**Nanobody design against a UPF0147 family protein**

Target, a UPF0147 family protein from a Woesearchaeota archaeon: MIAKLQENINEILKALASLKEDESVPKNIRAKIEEIIVILNEDSDISGKVGKSLHTLDEVSEDLNIQPFIRTQIWNITSMLEKLNH

Starting binder, a nanobody, with residues numbered in sequence along the chain: QVQLQESGGGLVQAGGSLRLSCAASGRIDSSYIMGWFRQAPGKEREFVAAIQWSRGRTNYADSVKGRFTISRDNAKNTVYLQMNSLKPEDTAVYYCAAGFILLPGSSHSYWGQGTQVTVSS

This is the structural model for those sequences.
């Protein structure tokens, strides 16, 4: 179970890194993505990291100017994180 | 690793319909998104539609919303794009994509070879 959770976090980190480096993603959104990368790399309990990360993603979701393409990626990352809190 | 194969493209008159299929082989993670991008000559590849593999949530580009419908059949590892009310500006090569993210330059996204859709006036 713990190894599976860490595998899932690693896949989320890979997706976040890709979004952070994509120039089509607005600068303020990339900054929030970096915050989440930092949070998920903390040496702390997974549930706490997931909760903080989801809160930060809510802030991204409030940006009404996000293109549908970017919004789709945020939705999927959110879904992946929510599965970890099962 | 996932391999994607598109089918269903072709020539159609404006106002017509086409249904594209994308069959995936290999392992599809339940957290994957699958979707469609298109690229017209001289333009960059643009997002068309995406569907979450497990939850079925969809999203569409504004230019196709109301005319195109994405769907999936999890048992067949296949995603579909129903394209109605086609316009000449829909003419493009349509690419299927799959992964945890759908970014054209990312090594974490898998892409098909594309299928041509041509809409004549």
């Amino acid at each position: 179970m713990i190894a599976k959770l860490q595998e899932n976090i690693n896949e989320i980190l890979k997706a976040l890194a890709s979004l952070k480096e994509d120039e089509s993603v607005p600068k303020n959104i990339r900054a929030k993505i970096e915050e989440i990368i930092v949070i998920l790399n903390e040496d702390s309990d997974i549930s706490g990291k997931v909760g903080k990360s989801l809160h930060t993603l809510d802030e991204v979701s409030e940006d009404l100017n996000i293109q549908p393409f970017i919004r789709t990626q945020i939705w999927n990352i959110t879904s992946m994180l929510e599965k970890l809190n099962h | 690793q996932v391999q994607l194969q598109e089918s269903g493209g072709g020539l159609v008159q404006a106002g017509g319909s086409l249904r594209l299929s994308c069959a995936a082989s290999g392992r599809i993670d339940s957290s994957y998104i699958m979707g469609w991008f298109r690229q017209a000559p001289g333009k960059e590849r643009e997002f068309v539609a995406a569907i979450q593999w497990s939850r079925g949530r969809t999203n569409y580009a504004d230019s196709v919303k109301g005319r195109f419908t994405i769907s999936r059949d999890n048992a067949k590892n296949t995603v579909y794009l129903q394209m109605n009310s086609l316009k000449p500006e829909d003419t493009a090569v349509y690419y299927c994509a799959a992964g945890f993210i759908l970014l054209p330059g990312s090594s974490h996204s898998y892409w098909g070879q594309g299928t041509q859709v041509t809409v004549s006036s």

All structures here, and every verdict on whether an edit helps or hurts binding, are computed predictions that no measurement has confirmed.

1. Round 1 makes two edits to the binder's CDR3 loop, I101Y and L103Y. In the starting design, I101 rests against the target's A15 and Q73, while L103 sits among the target's S18, L19 and F69. The double edit is a poorer predicted binder, so the starting design remains the working design. The model gives no reliable placement for either tyrosine, so their new contacts can't be read. A likely reason is that tyrosine is bulkier and more polar than the residues it replaces, but the two edits can't be separated.

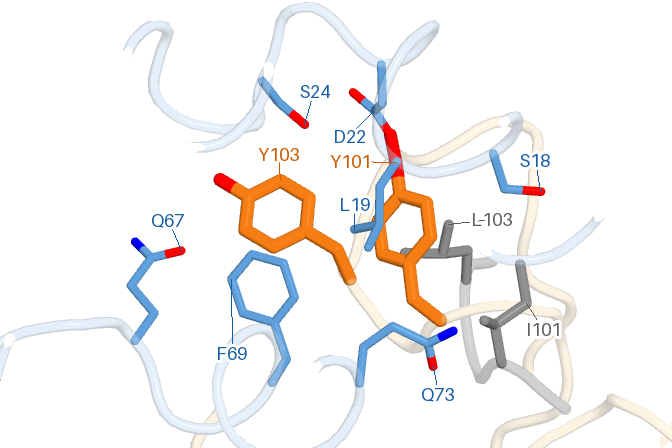
I101Y and L103Y on the binder, with target residues including S18, L19, F69 and Q73 in blue, the old side chains in gray and the new ones in orange. In every panel, a dashed line is a polar contact in that particular model; a bond that most other predictions lack is treated as absent in the text.

2. Round 2 pairs A50L in CDR2 with S106T in CDR3. Both old residues are at the margin of the contact: A50 only just reaches the target's T72, and S106 only just reaches S18. With both edits the nanobody is a poorer predicted binder, and neither is kept. No dependable pose comes back for L50 or T106. Both new side chains are larger than the old ones, so crowding is possible, though the contacts can't confirm it.

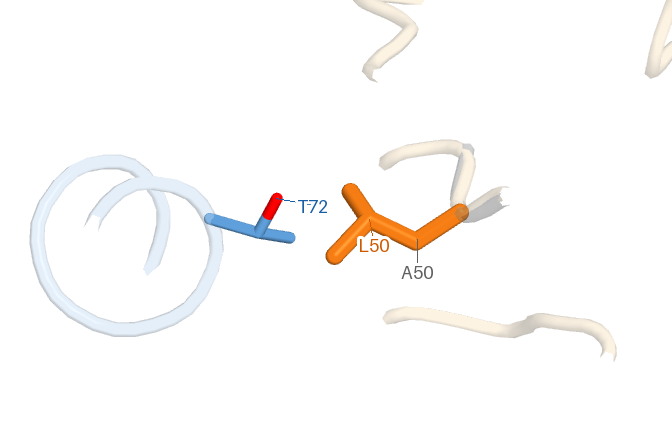
A50L near target residue T72, with the variant laid onto the earlier design's pose.

3. Round 3 changes two more CDR3 positions, F100P and L102N. F100 lies against the target's E11 and M80, and its backbone hydrogen-bonds to N76. L102 contributes only a backbone hydrogen bond to Q73. The result is neither a better nor a poorer predicted binder, and the working design stays as it was. P100 keeps the backbone bond and the M80 contact but gives up E11, and N102 keeps its backbone bond. Elsewhere, the binder's S31 loses its hydrogen bond to K83. The unchanged bond at 102 probably reflects the backbone's role there, since the side chain has no target contact of its own.

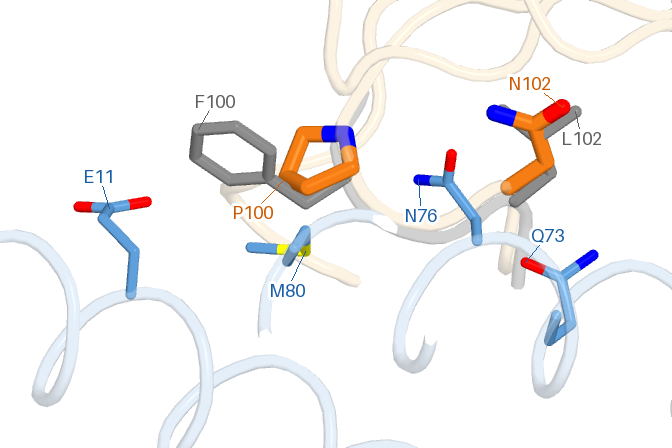
F100P and L102N, with target residues E11, Q73, N76 and M80.

4. Round 4 combines S30I in CDR1 with L102V in CDR3. S30 hydrogen-bonds to the target's K83, and L102 again offers its backbone bond to Q73. As a predicted binder the variant is on a par with the working design, which is not replaced. I30 only grazes K83, as expected of a side chain that can't hydrogen-bond, while V102 keeps the backbone bond. The binder's I33 also picks up Q73, and I101 picks up S18.

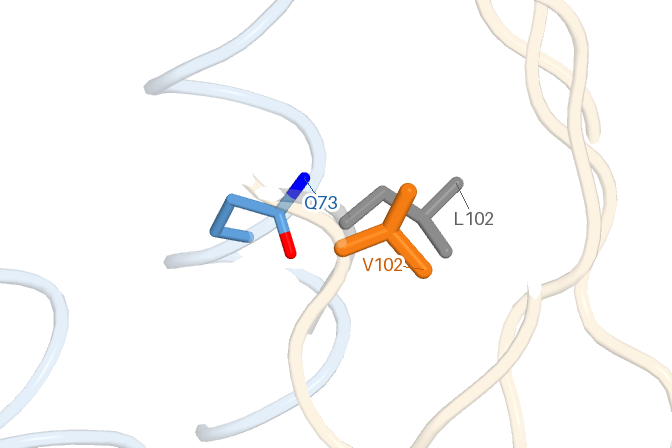
L102V beside target residue Q73.

5. Round 5 tries S30L together with F100I. The old residues are the ones already met: S30 bonded to K83, and F100 against E11 and M80 with its backbone bonded to N76. Once more the prediction is level, and the edits are dropped. L30 has no steady contact with the target, and I100 holds only the backbone bond. The binder's S31 loses its bond to K83, and R55 loses its salt bridge with E82. The contacts alone don't explain why so many losses cost nothing.

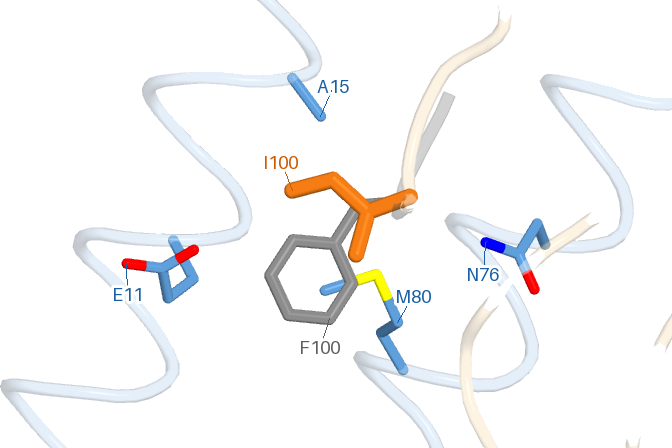
F100I, with target residues E11, A15, N76 and M80.

6. Round 6 is a single edit near the end of CDR3, H108L. The histidine lies against the target's K14. The leucine variant is a better predicted binder and becomes the working design. L108 still rests on K14 and now reaches A15 as well. Leucine is less polar than histidine, which probably suits the small, nonpolar A15. As the edit stands alone, the predicted gain belongs to it.

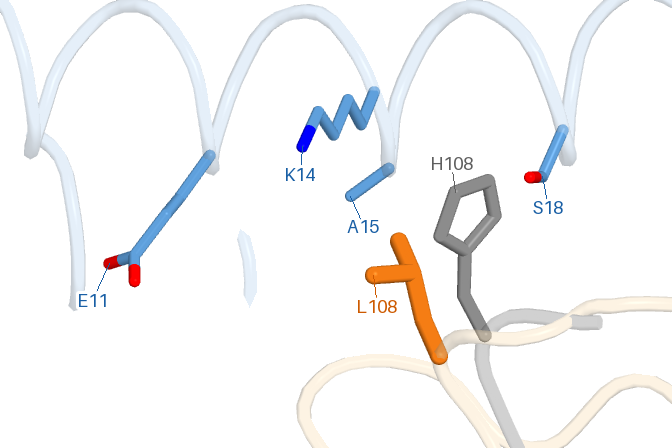
H108L, with target residues E11, K14, A15 and S18.

7. Round 7 adds S31N in CDR1 and F100Y in CDR3. S31 hydrogen-bonds to the target's N76 through its backbone and also bonds to K83. F100 touches E11 and M80, with its own backbone bond to N76. The pair is about equal to the working design as a predicted binder and is not carried forward. N31 keeps both bonds and gains contact with M80, while Y100 keeps every old contact and adds a hydrogen bond to E11. Why these extra contacts bring no predicted gain is not clear from the structure.

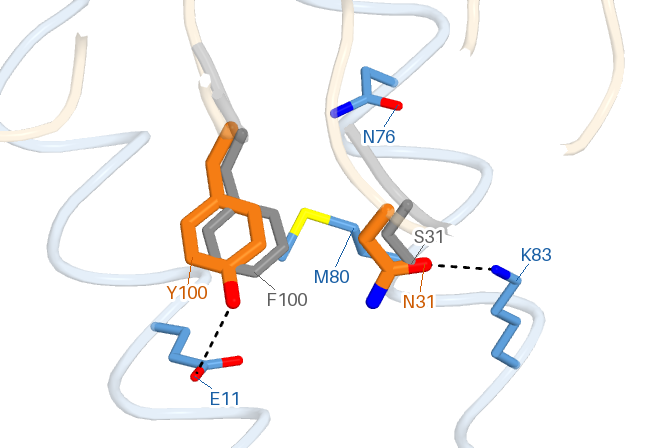
S31N and F100Y, with target residues E11, N76, M80 and K83.

8. Round 8 tests N59S in CDR2. The asparagine side chain hydrogen-bonds to the backbone of the target's P68 and to T72, and it also lies against W75. The serine variant shows no real change as a predicted binder, so N59 stays. S59 still bonds to T72 and rests on it, but P68 and W75 are out of its reach, probably because serine is shorter. The T72 bond may be the part that matters most here.

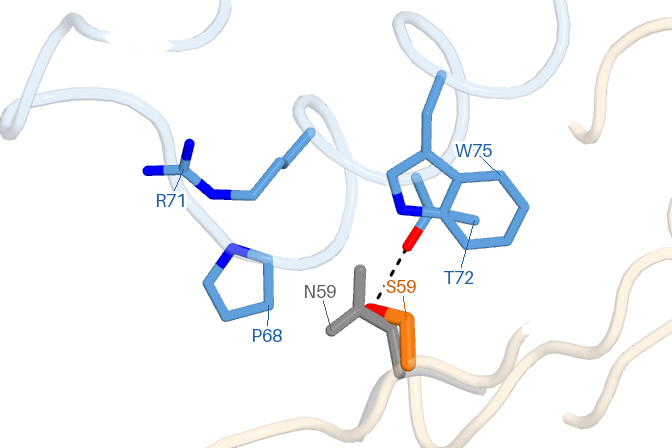
N59S, with target residues P68, R71, T72 and W75.

9. Round 9 joins R57W in CDR2 to I101S in CDR3. R57 lies along the target's W75, and I101 now touches A15, L19 and Q73. Together the edits make a much poorer predicted binder, and both are discarded. The model can't place either new residue with confidence. Serine is small and polar where isoleucine met nonpolar A15 and L19, which may account for part of the loss, but the tryptophan could be equally to blame.

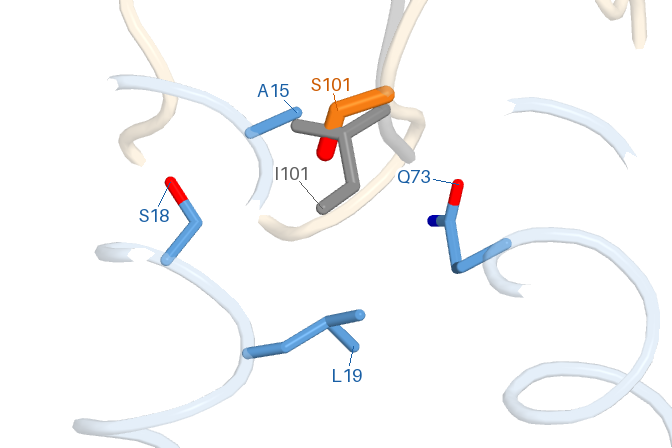
I101S, with target residues A15, S18, L19 and Q73.

10. Round 10 changes one CDR1 residue, I33E. The isoleucine sits against the target's T72, Q73 and N76. With glutamate there, the nanobody is a much poorer predicted binder, and I33 is retained. No trustworthy pose emerges for E33. The likely cause is a negative charge put where a nonpolar side chain was packed, with no positively charged target residue among its neighbors.

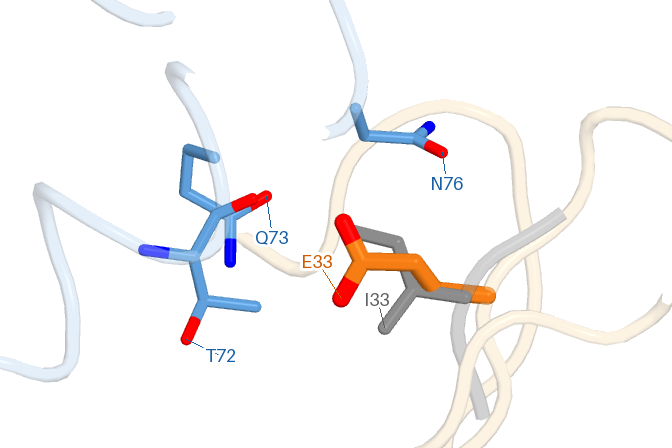
I33E, with target residues T72, Q73 and N76.

11. Round 11 brings back F100I, this time with G105S, also in CDR3. F100 touches E11 and M80 and makes its backbone bond to N76, while G105 has no steady contact. This pair is a better predicted binder, and both edits enter the working design. I100 keeps all the phenylalanine's contacts, and S105 comes just within reach of the target's D22. The binder's S31 gains M80, while L108 lets go of A15. The smaller isoleucine seems to do the same job as the phenylalanine, but the gain can't be assigned to either edit.

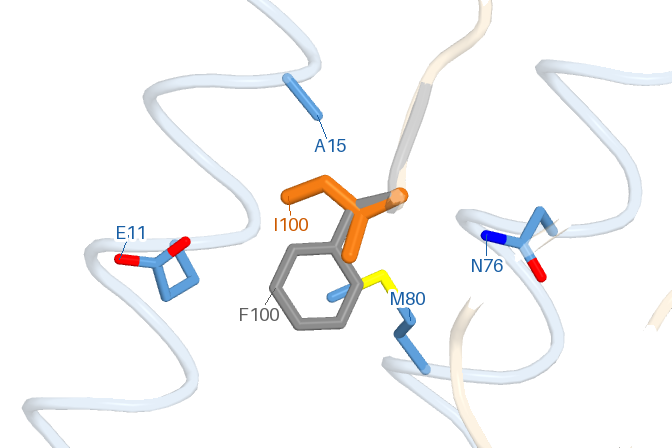
F100I, with target residues E11, A15, N76 and M80.

12. Round 12 edits CDR1 and CDR2 with S31N and Q52L. S31 has its backbone bond to N76 and lies on M80, and Q52 hydrogen-bonds to S79. The outcome is a better predicted binder, and the working design takes on both changes. N31 keeps its contacts and adds a hydrogen bond to K83. L52 gives up S79 and rests on W75 instead, a reasonable match of nonpolar with aromatic. One drawback appears: the binder's D29 now lies close to E11, which has the same charge.

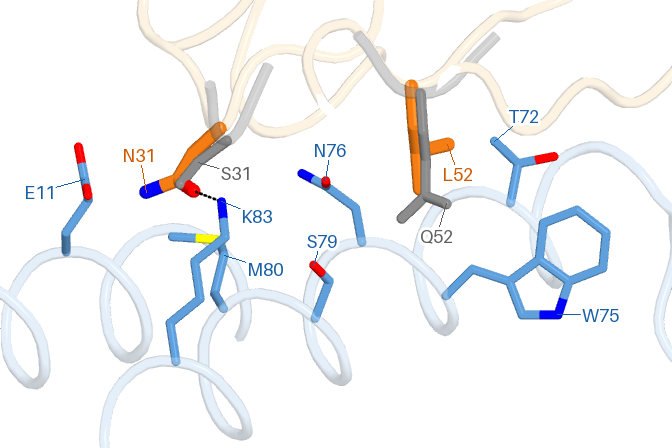
S31N and Q52L, with target residues including E11, W75, N76, S79 and K83.

13. Round 13 replaces that aspartate through D29S and also makes I100L. I100 now touches E11 and A15 and keeps its backbone bond to N76. The pair is a poorer predicted binder, and neither edit is adopted. S29 has no steady contact, so the like charges no longer face each other. L100 keeps E11 and the backbone bond but loses A15. N31 gains a bond to E11, and S105 gains one to D22. On contacts alone the decline is hard to explain.

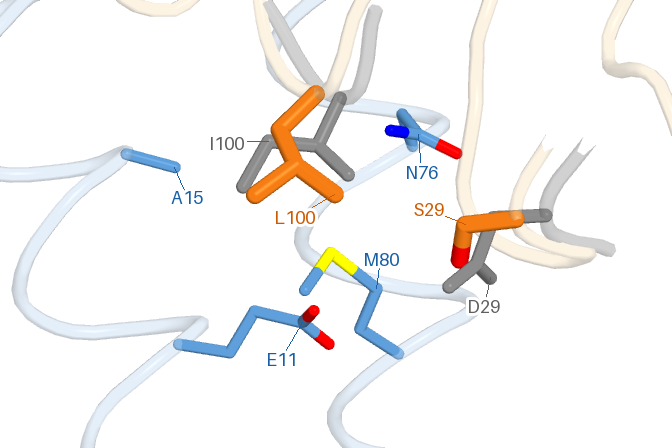
D29S and I100L, with target residues E11, A15, N76 and M80.

14. Round 14 sets A50S in CDR2 beside L103F in CDR3. A50 barely meets T72, while L103 is surrounded by S18, L19, D22 and F69. The variant is a poorer predicted binder, and the working design is unchanged. Yet S50 gains a hydrogen bond to T72, and F103 keeps its neighbors and adds I70. L52 also reaches N76, and I101 reaches S18. More contacts accompany a worse prediction, and the structure doesn't show why.

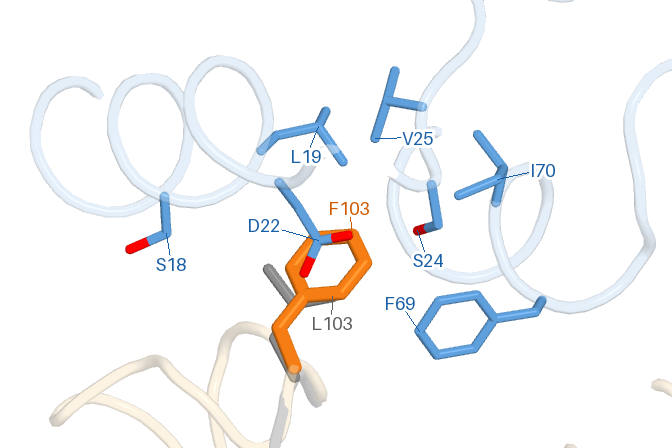
L103F, with target residues including S18, L19, D22, F69 and I70.

15. Round 15 tries N31I with I100F. N31 bonds to N76 through its backbone, touches M80 and hydrogen-bonds to K83. I100 lies on E11 and A15, with its backbone bond to N76. The combination is a much poorer predicted binder and is rejected. I31 loses every steady contact, while F100 keeps its own and adds M80. I33 lets go of T72 and Q73, though Y32 gains M80 and L52 gains N76. Isoleucine's side chain can't hydrogen-bond to K83, which probably contributes.

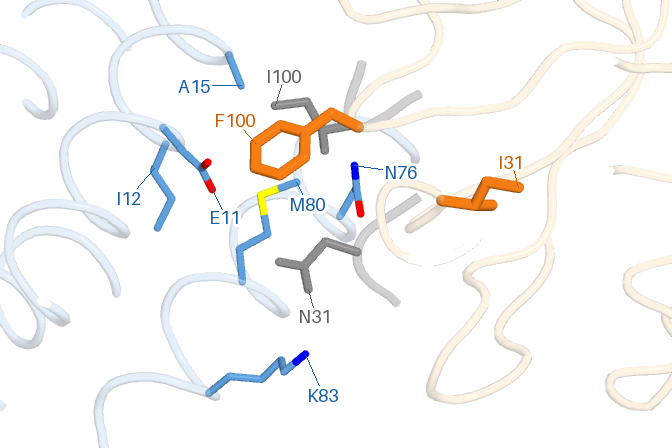
N31I and I100F, with target residues including E11, A15, N76, M80 and K83.

16. Round 16 couples R55I in CDR2 with I100L. R55 hydrogen-bonds to the target's S79 and rests on it, and I100 has the contacts just described. The predicted binding is essentially unchanged, so neither edit is kept. I55 has no steady contact, and L100 again loses A15. In exchange, L52 reaches N76 and L108 reaches A15, which may offset the losses.

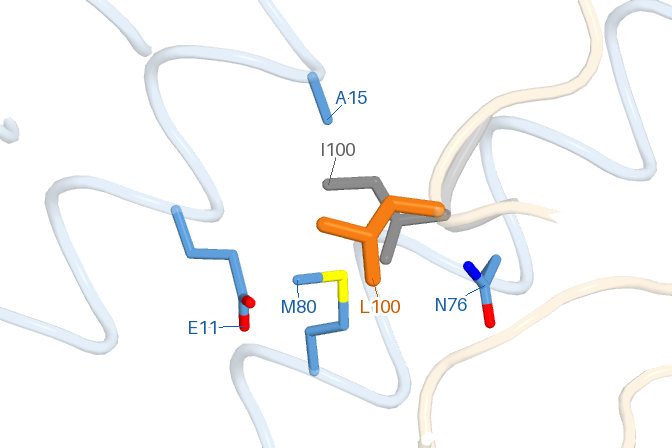
I100L, with target residues E11, A15, N76 and M80.

17. Round 17 makes two neighboring CDR2 edits, W53L and R55V. W53 has no steady contact with the target, and R55 holds S79 as before. The double edit is a better predicted binder, and it becomes the working design. Neither L53 nor V55 touches the target steadily. Instead, the binder's S54 takes up a hydrogen bond to S79, and L52 extends to N76. The help is probably indirect, and the two edits can't be told apart.

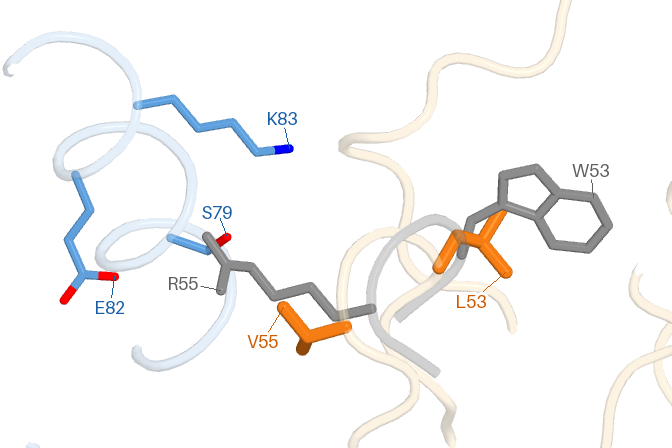
W53L and R55V, with target residues S79, E82 and K83.

18. Round 18 reverses two earlier changes with L52Q and I100F. L52 rests on W75 and N76, and I100 touches E11, A15 and M80 alongside its backbone bond to N76. The variant is a much poorer predicted binder, and both reversals are refused. Q52 stays on W75 and hydrogen-bonds to N76, while F100 loses only A15. S54 loses its bond to S79. These modest shifts don't fully explain so large a drop.

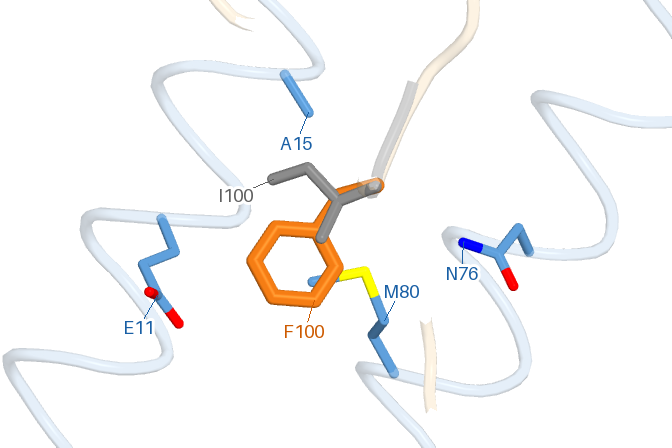
I100F, with target residues E11, A15, N76 and M80.

19. Round 19 is a single CDR3 edit, L108P. The leucine lies against K14. With proline the nanobody is a poorer predicted binder, and L108 stays. P108 leaves K14 and barely meets S18, while I100 loses A15 and S106 loses a hydrogen bond to S18. Proline's smaller side chain may simply offer less to K14.

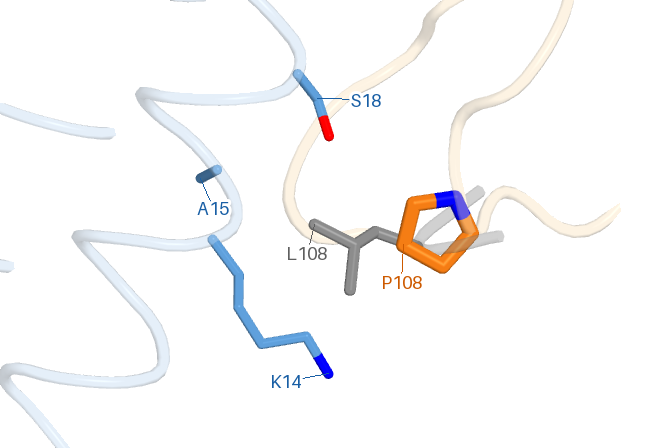
L108P, with target residues K14, A15 and S18.

The overall best is therefore the design that came out of round 17. It carries S31N, Q52L, W53L, R55V, F100I, G105S and H108L, and it is a far better predicted binder than the starting nanobody.

Final design: QVQLQESGGGLVQAGGSLRLSCAASGRIDSNYIMGWFRQAPGKEREFVAAILLSVGRTNYADSVKGRFTISRDNAKNTVYLQMNSLKPEDTAVYYCAAGIILLPSSSLSYWGQGTQVTVSS

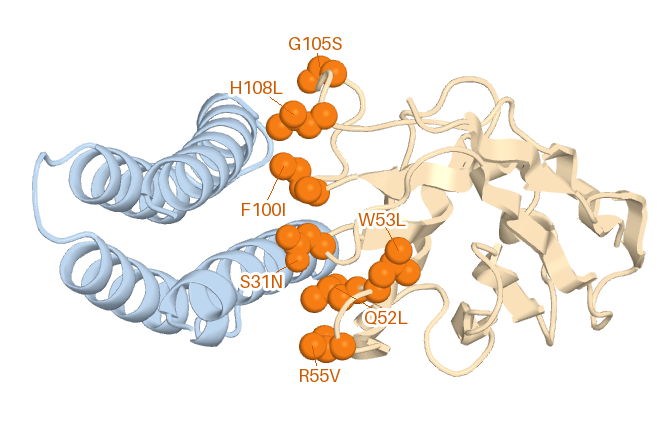
The whole final complex, with the target pale blue, the binder pale orange and the side chains that differ from the start as orange spheres.

**What this target wants from a binder**

The predictions favor a largely nonpolar surface set against two stretches of the target, E11 to D22 and P68 to K83, with a few hydrogen bonds around it. The clearest lessons come from single edits. Position 33 should stay nonpolar, since glutamate there is strongly disfavored. Position 108 favors leucine over both histidine and proline, resting on K14.

Other lessons come from paired edits and are less certain. Isoleucine at 101 and leucine at 103 look worth keeping, as tyrosine or serine at 101, and tyrosine or phenylalanine at 103, appear only in poorer variants. At 100, isoleucine is the best supported choice: leucine never helps, and both returns to phenylalanine come with large losses. Asparagine at 31 can bond to K83, and isoleucine there is a poor prospect. Leucine at 52 suits W75 better than glutamine appears to.

Some positions look forgiving. The bond from 102 to Q73 comes from the backbone and survives asparagine or valine. Serine at 59 does about as well as asparagine, and position 55 needs no direct contact. Position 50 is best left as alanine, since neither leucine nor serine shows a benefit.

Above all, avoid placing a charge where I33 packs, and don't judge an edit by how many contacts it adds: several variants here gain contacts without becoming better predicted binders.